The target is an anti-sigma factor antagonist from Pseudonocardiaceae, or possibly one domain of it: MDFRGCTPYEEHPMSTDVFHDEELVSVDVSREADVVVVRVTGELDMSTLEPVERAVWQELAADPRGLVVDMRDVTFCGSTGLRLLVQARQRATSTRAGFRVVTAMNPTVSRVLEISGLDTVFEQCESVSDAVRELTAAA

The starting design is a 75-residue minibinder: SFLDRVENIADRYRDGYSADELANGILGVIEYEREEGEDASLTADEYLDEVREALEDMDEDDRDFIMDRVEEHFQ

This is the structural model for those sequences.
Amino acid sequence: MDFRGCTPYEEHPMSTDVFHDEELVSVDVSREADVVVVRVTGELDMSTLEPVERAVWQELAADPRGLVVDMRDVTFCGSTGLRLLVQARQRATSTRAGFRVVTAMNPTVSRVLEISGLDTVFEQCESVSDAVRELTAAA
Amino acid sequence: SFLDRVENIADRYRDGYSADELANGILGVIEYEREEGEDASLTADEYLDEVREALEDMDEDDRDFIMDRVEEHFQ
């Protein structure tokens, strides 16, 4: 690594654009106790849905014990977000994985669930820790 | 039923919910009904007809906005 990388002003390396901070949505996948946590940050709409869906489908294909969709940092959520949650829950159920959504006081997500009446369909949690604990509790 | 759920959503119009919020709710219920609901066998036209019925007393511009969103969903 050249120490200029932020390099000294001279050598221009080619400055390449870095995209890690310009995306409207970001997806982070982690695992705790064989429960997969897919964290979505930013705006969730038709233009940003595909990478989120891909992450969820890929993780469910590995037959985890459970899936948590963490939406605490979602800043826009409309019908596309509801579609994601409905489909993710159905797929998790079909593979016998448990399913939880972390909404934690995020009114952007809670409001659309309440308006649709689907707040009674999803098991909502305040934190990833709570969701993982519920999914790993002795049955 | 689907119609009952959409009527409940439409009633929130009187509570000041925006047409955009109502459209999002209705589309969410359509997705749920098609995946898991009792009315999964309804055709696109049947869903549209029931949504249109539930919105018939709504202001025309707001109703048209919602119907356009729902119609686009089925395109």

The site centres on two helical stretches of the target, S79 to Q90 and R111 to S116. Its nonpolar side chains, including V86, I115, L118 and V121, are flanked by the positive R83, R89 and R111. The binder meets it mainly with helix 2, helped by helix 1 and the loop between them.

All structures and binding outcomes here are computational estimates, and none has been measured. Each variant is made from the best design so far, called the parent, and compared with it.

Would N24D strengthen the binder's predicted grip on the target? Yes, it does, and the variant becomes the parent. Like the asparagine before it, D24 rests against the target's G78 and S79 and hydrogen-bonds to the S79 backbone. Unchanged contacts cannot explain the gain, but charge might: S79 lies at the start of a helix, where exposed backbone NH groups tend to welcome a carboxylate.

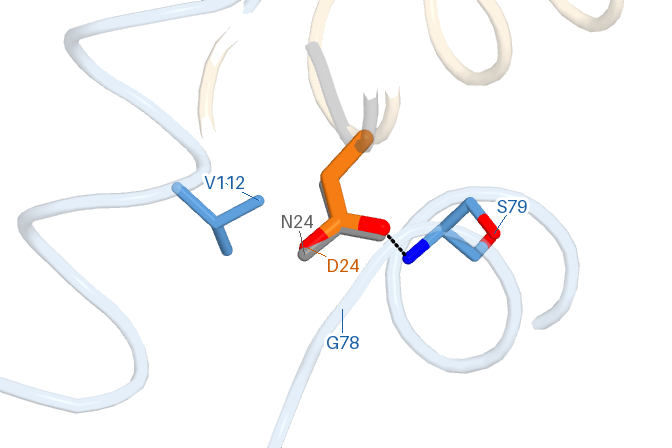
N24D beside the target's G78, S79 and V112, with the old side chain gray, the new one orange and target residues blue. These views use one predicted model apiece and draw its polar contacts as dashes; the text follows the consensus of the predictions, so the two can differ.

Does D24Q/E36N strengthen modelled binding? No, it becomes far weaker. Q24 keeps the backbone hydrogen bond and adds another to the target's S79, though it no longer packs against that residue. N36 gives up the glutamate's salt bridge to the target's R89 and its packing on Q90. Removing two negative charges from an arginine-rich site is a plausible cause, but their shares cannot be separated.

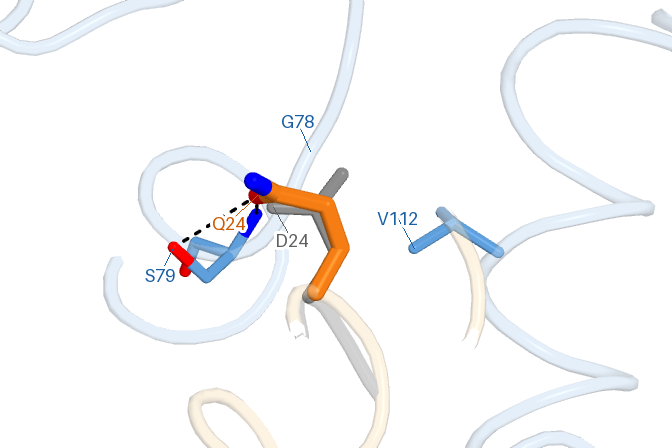
D24Q with the target's G78, S79 and V112.

How does R12K/E35V fare against the target compared with the parent? It is predicted to fare better, and both mutations are carried forward. In helix 1, K12 stays on the target's I115 but loses arginine's hydrogen bond to the E114 backbone. In helix 2, V35 touches the target's Q90 as well as V86, and the binder's Y32 also settles against V86. Valine probably makes a better neighbour for nonpolar V86 than glutamate does, although neither mutation is tested alone.

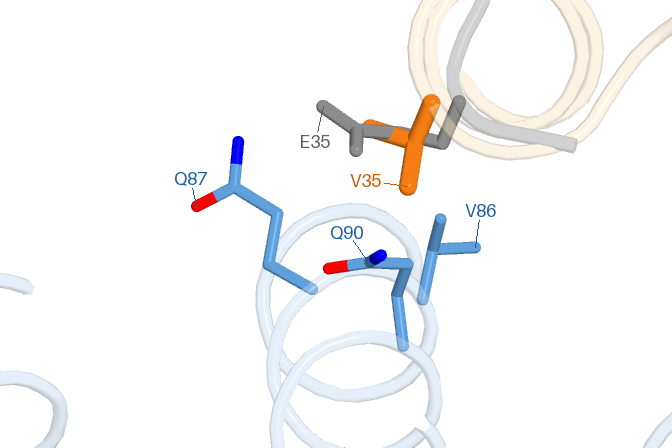
E35V with the target's V86, Q87 and Q90.

Is L22M/D24S expected to compromise binding? Yes, it is. The binder's residue 22 only grazes the target's I115, whether leucine or methionine. S24 lies against the target's G78 and S79 but lacks aspartate's charge and its hydrogen bond to the S79 backbone. That loss seems the likelier cause, though the binder's E21 also slips off I115.

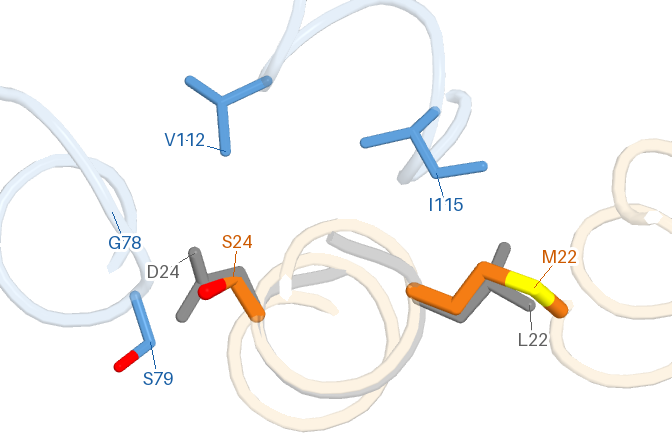
D24S and L22M with the target's G78, S79, V112 and I115.

How does K12R/V35I bind compared with the parent? It binds more weakly in the prediction. R12 recovers its hydrogen bond to the target's E114 backbone, while I35 packs against Q87 and Q90 and leaves V86. One extra carbon may be enough to displace this side chain from its nonpolar partner, but the two mutations are not separated.

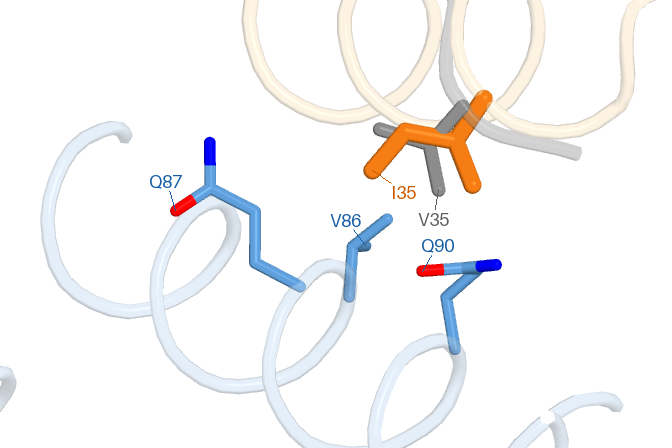
V35I with the target's V86, Q87 and Q90.

With Y17W/E21R, would the modelled binder hold on more firmly? No, far less firmly. In the binder's loop, W17 covers the target's R111 and I115 much as tyrosine does. R21, however, loses the salt bridge to R111 and only brushes C77, V112 and I115, and the binder's Y32 comes away from V86. Putting a positive charge where R111 had a negative partner is the obvious suspect, though the larger ring may contribute.

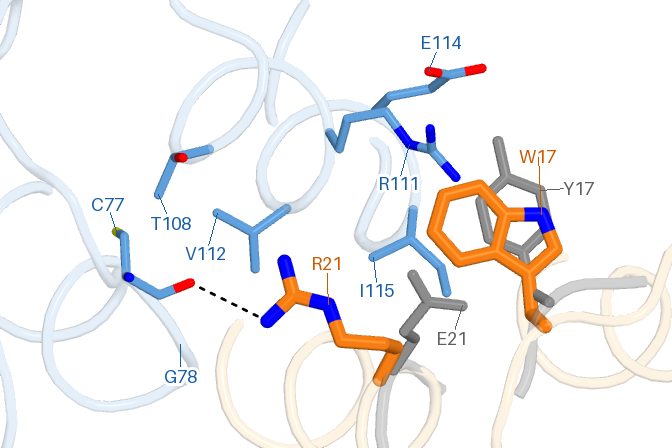
Y17W and E21R amid the target's C77, G78, T108, R111, V112, E114 and I115.

Would R5T/Y17L tighten the predicted grip? No, it loosens it. The binder's R5, in helix 1, skims the target's G117, L118 and V121, whereas the shorter T5 makes no lasting contact. L17 keeps the tyrosine's contact with the target's I115 but not with R111. Both losses are small, and the contacts do not show which matters.

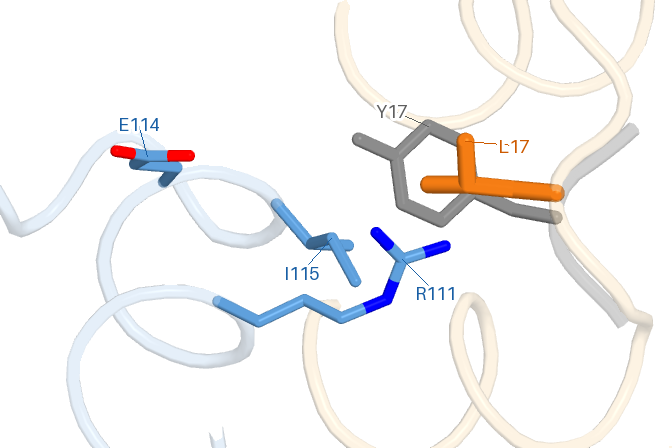
Y17L with the target's R111, E114 and I115.

Does K12E/E21F improve computed binding? No, binding gets weaker. E12 still touches the target's I115 but brings a negative charge near E114. F21 packs against the target's R111, V112 and I115, yet cannot form glutamate's salt bridge. The binder's L22 gains contact with I115, while Y17 loses R111 and Y32 loses V86. The new nonpolar packing apparently fails to make up for these losses.

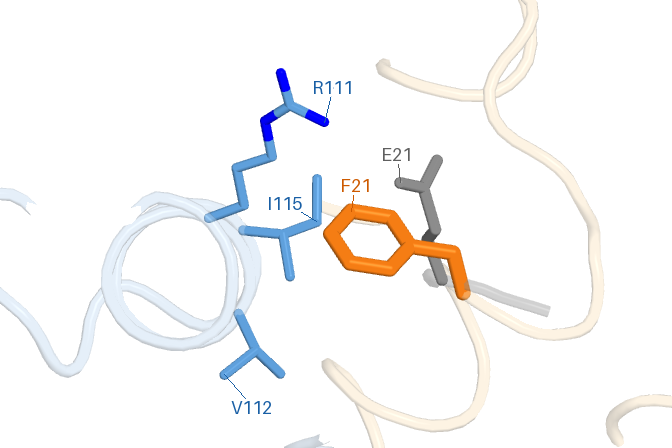
E21F with the target's R111, V112 and I115.

How does K12W/V35M fare against the parent? It is predicted to fare worse. W12 spreads over the target's E114 as well as I115, M35 keeps valine's partners V86 and Q90, and the binder's E21 loses its packing on I115. The contacts offer no clear explanation, though flexible methionine may cost more to hold in place than compact valine.

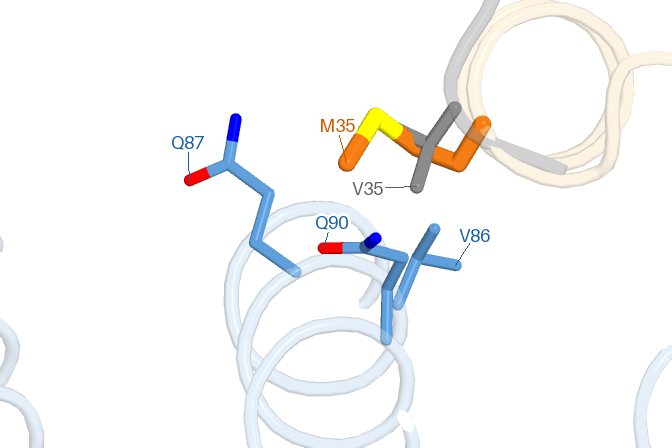
V35M with the target's V86, Q87 and Q90.

Does Y17A/E50R compromise predicted binding? It doesn't; it strengthens it, and this variant becomes the parent. A17 scarcely reaches the target's R111 and I115, on which the tyrosine rested, and the binder's E21 keeps its salt bridge but stops packing on I115. Residue 50, in the binder's helix 3, has no steady target contact before or after. The contacts do not explain the gain, and neither mutation can take the credit alone, but the ring at 17 appears dispensable.

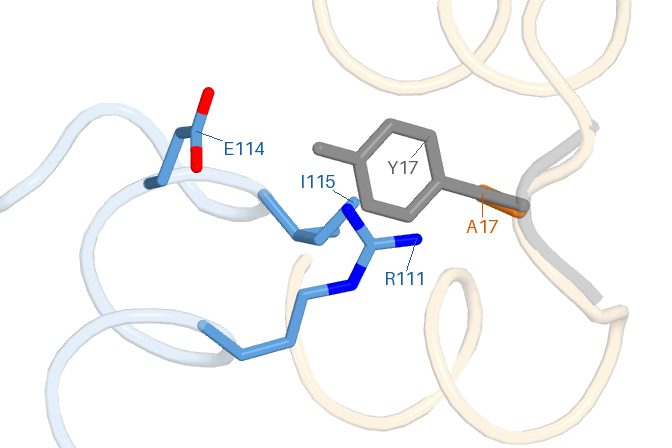
Y17A with the target's R111, E114 and I115.

How does V29M bind relative to the parent? It is expected to bind more weakly. M29, in helix 2, sits on the target's S116 just as valine does, but its surroundings shift. The binder's R5 gains contacts with G117 and L118, including a hydrogen bond to the G117 backbone, while I9 loses both I115 and S116. The longer side chain probably crowds I9 away from the target.

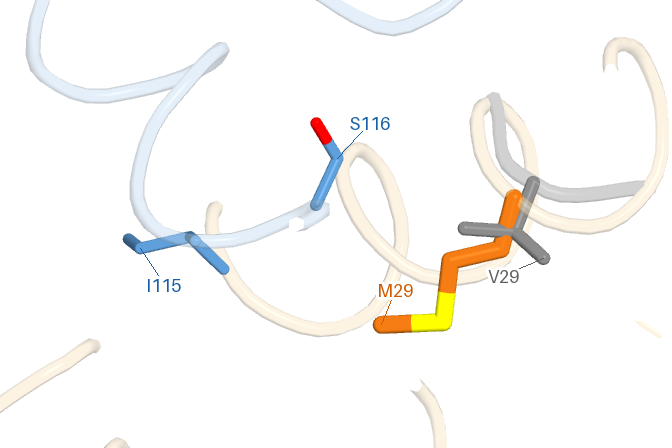
V29M with the target's I115 and S116.

With I9V/E21R, would the binder be predicted to hold the target more firmly? No, less firmly. V9 retains isoleucine's contacts with the target's I115 and S116, using a smaller side chain. R21 hydrogen-bonds to the target's C77 backbone and packs against V112 and I115, but the R111 salt bridge is gone. Every variant that replaces E21 does worse, which suggests that this charge pair matters, although each carries a second mutation.

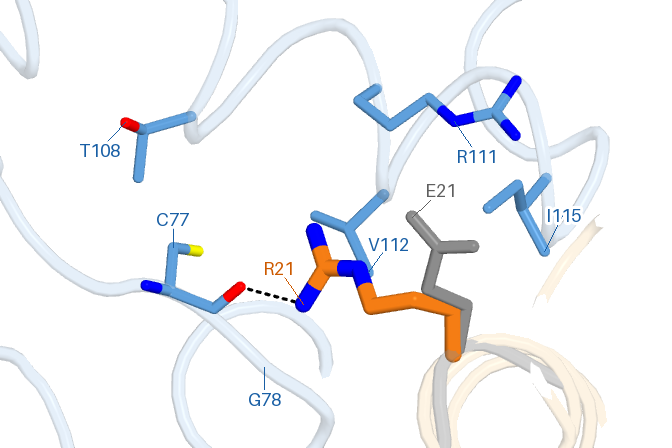
E21R amid the target's C77, G78, T108, R111, V112 and I115.

Would I9Q/R69N strengthen the modelled grip? No, it weakens it greatly. The variant cannot be placed on the target with confidence, so its contacts are unknown. In the parent, I9 packs against the target's I115 and S116, while R69, in helix 4, only skirts S79. A polar amide at the largely nonpolar position 9 is the more likely problem.

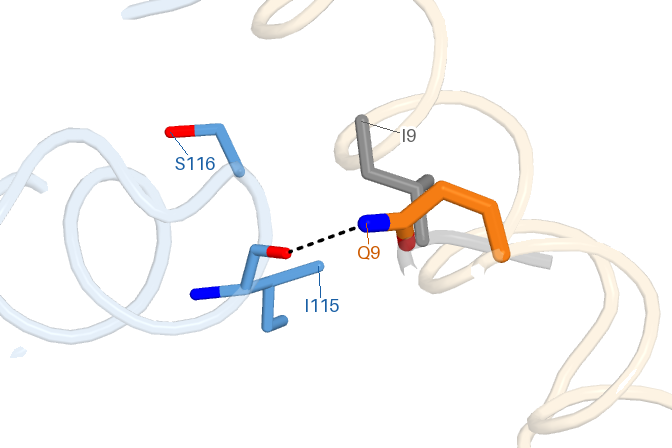
I9Q with the target's I115 and S116.

Does G25L/L27R strengthen predicted binding? No, binding gets much weaker. The binder's G25 lies just within reach of the target's L82, I115 and S116, and leucine there presses against V112 and I115. R27 abandons the contact that L27 makes with the target's S79. The binder's E31 also loses V86, while R5 gains L118. Bulk at 25 may prop helix 2 off the surface, and a positive charge at 27 may suit the arginine-rich site poorly.

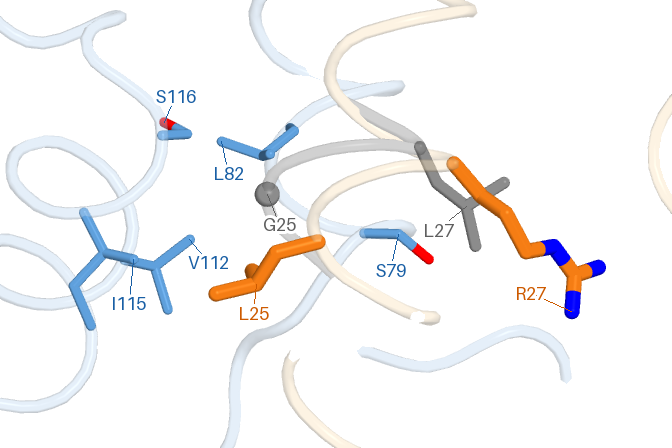
G25L and L27R with the target's S79, L82, V112, I115 and S116.

How does K12R/E36D fare compared with the parent? It fares about equally in the prediction, so the parent stays. R12 trades lysine's packing on the target's I115 for a salt bridge, a backbone hydrogen bond and packing at E114, while the binder's E21 regains I115. D36, though shorter than glutamate, keeps the salt bridge to the target's R89. Unless the effects cancel, either acid serves at 36, and the extra bonds to E114 add little.

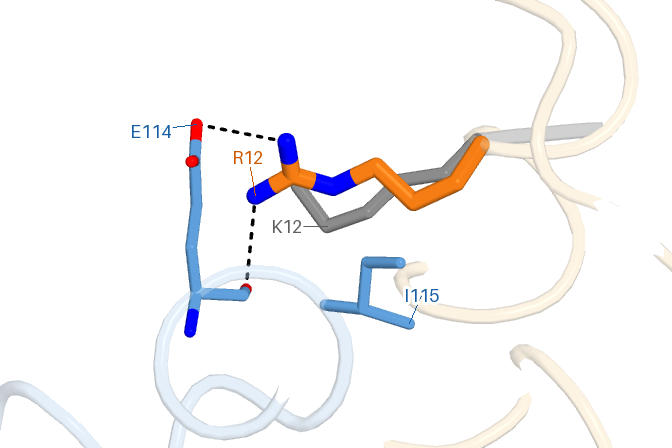
K12R with the target's E114 and I115.

Does K12Y/F65Y compromise computed binding? No, it stays about the same, and the parent is kept. Y12 preserves lysine's contact with the target's I115 and also packs against and hydrogen-bonds to E114, while the binder's E21 again touches I115. Residue 65, in helix 4, has no steady target contact in either form. Position 12 therefore seems not to require a positive charge.

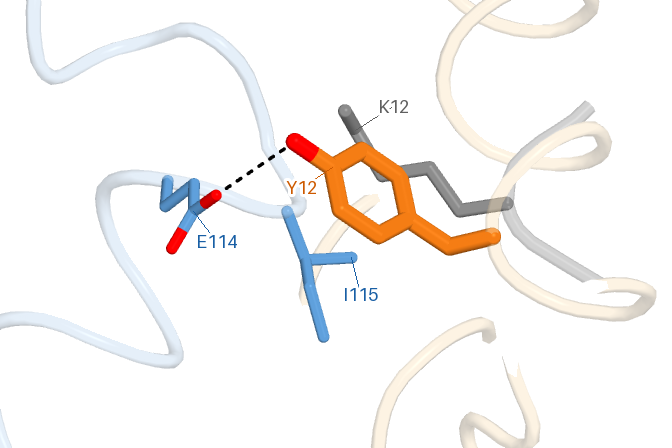
K12Y with the target's E114 and I115.

The best design overall carries R12K/Y17A/N24D/E35V/E50R. It is predicted to bind far better than the starting design, with a confidently modelled interface: SFLDRVENIADKYRDGASADELADGILGVIEYERVEGEDASLTADEYLDRVREALEDMDEDDRDFIMDRVEEHFQ

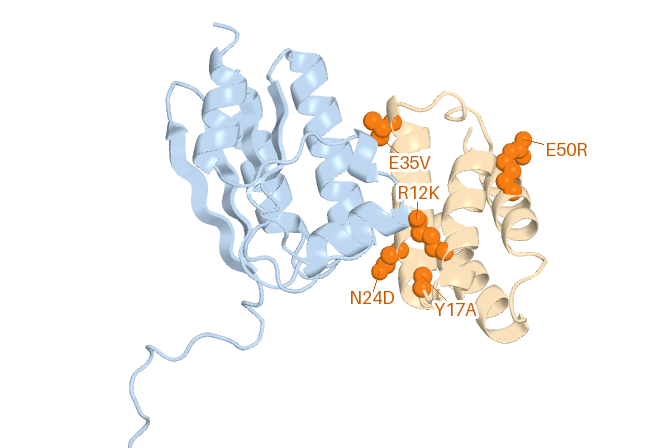
The whole final complex, with the target pale blue, the binder pale orange and side chains that differ from the start as orange spheres.

Against this target, the predictions favor a binder helix with well-placed acids: aspartate at 24 against the S79 backbone, glutamate at 21 facing R111, and glutamate or aspartate at 36 facing R89. They also favor snug nonpolar packing, with I9 on the target's I115 and S116, V29 on S116, L27 on S79, and V35 on V86 and Q90. The binder's E31, against R83, V86 and Q87, and Y32, against L118 and V121, complete the interface but are never varied. Position 12 appears to accept lysine, arginine or tyrosine, and alanine suffices at 17.

The predictions disfavor removing those acids, making position 9 polar, placing arginine at 21 or 27, and adding bulk at 25, 29 or 35. Only the preferences at 24 and 29 are backed by single mutations; the others are inferred from pairs. Throughout, matching charge and size appears to matter more than adding contacts.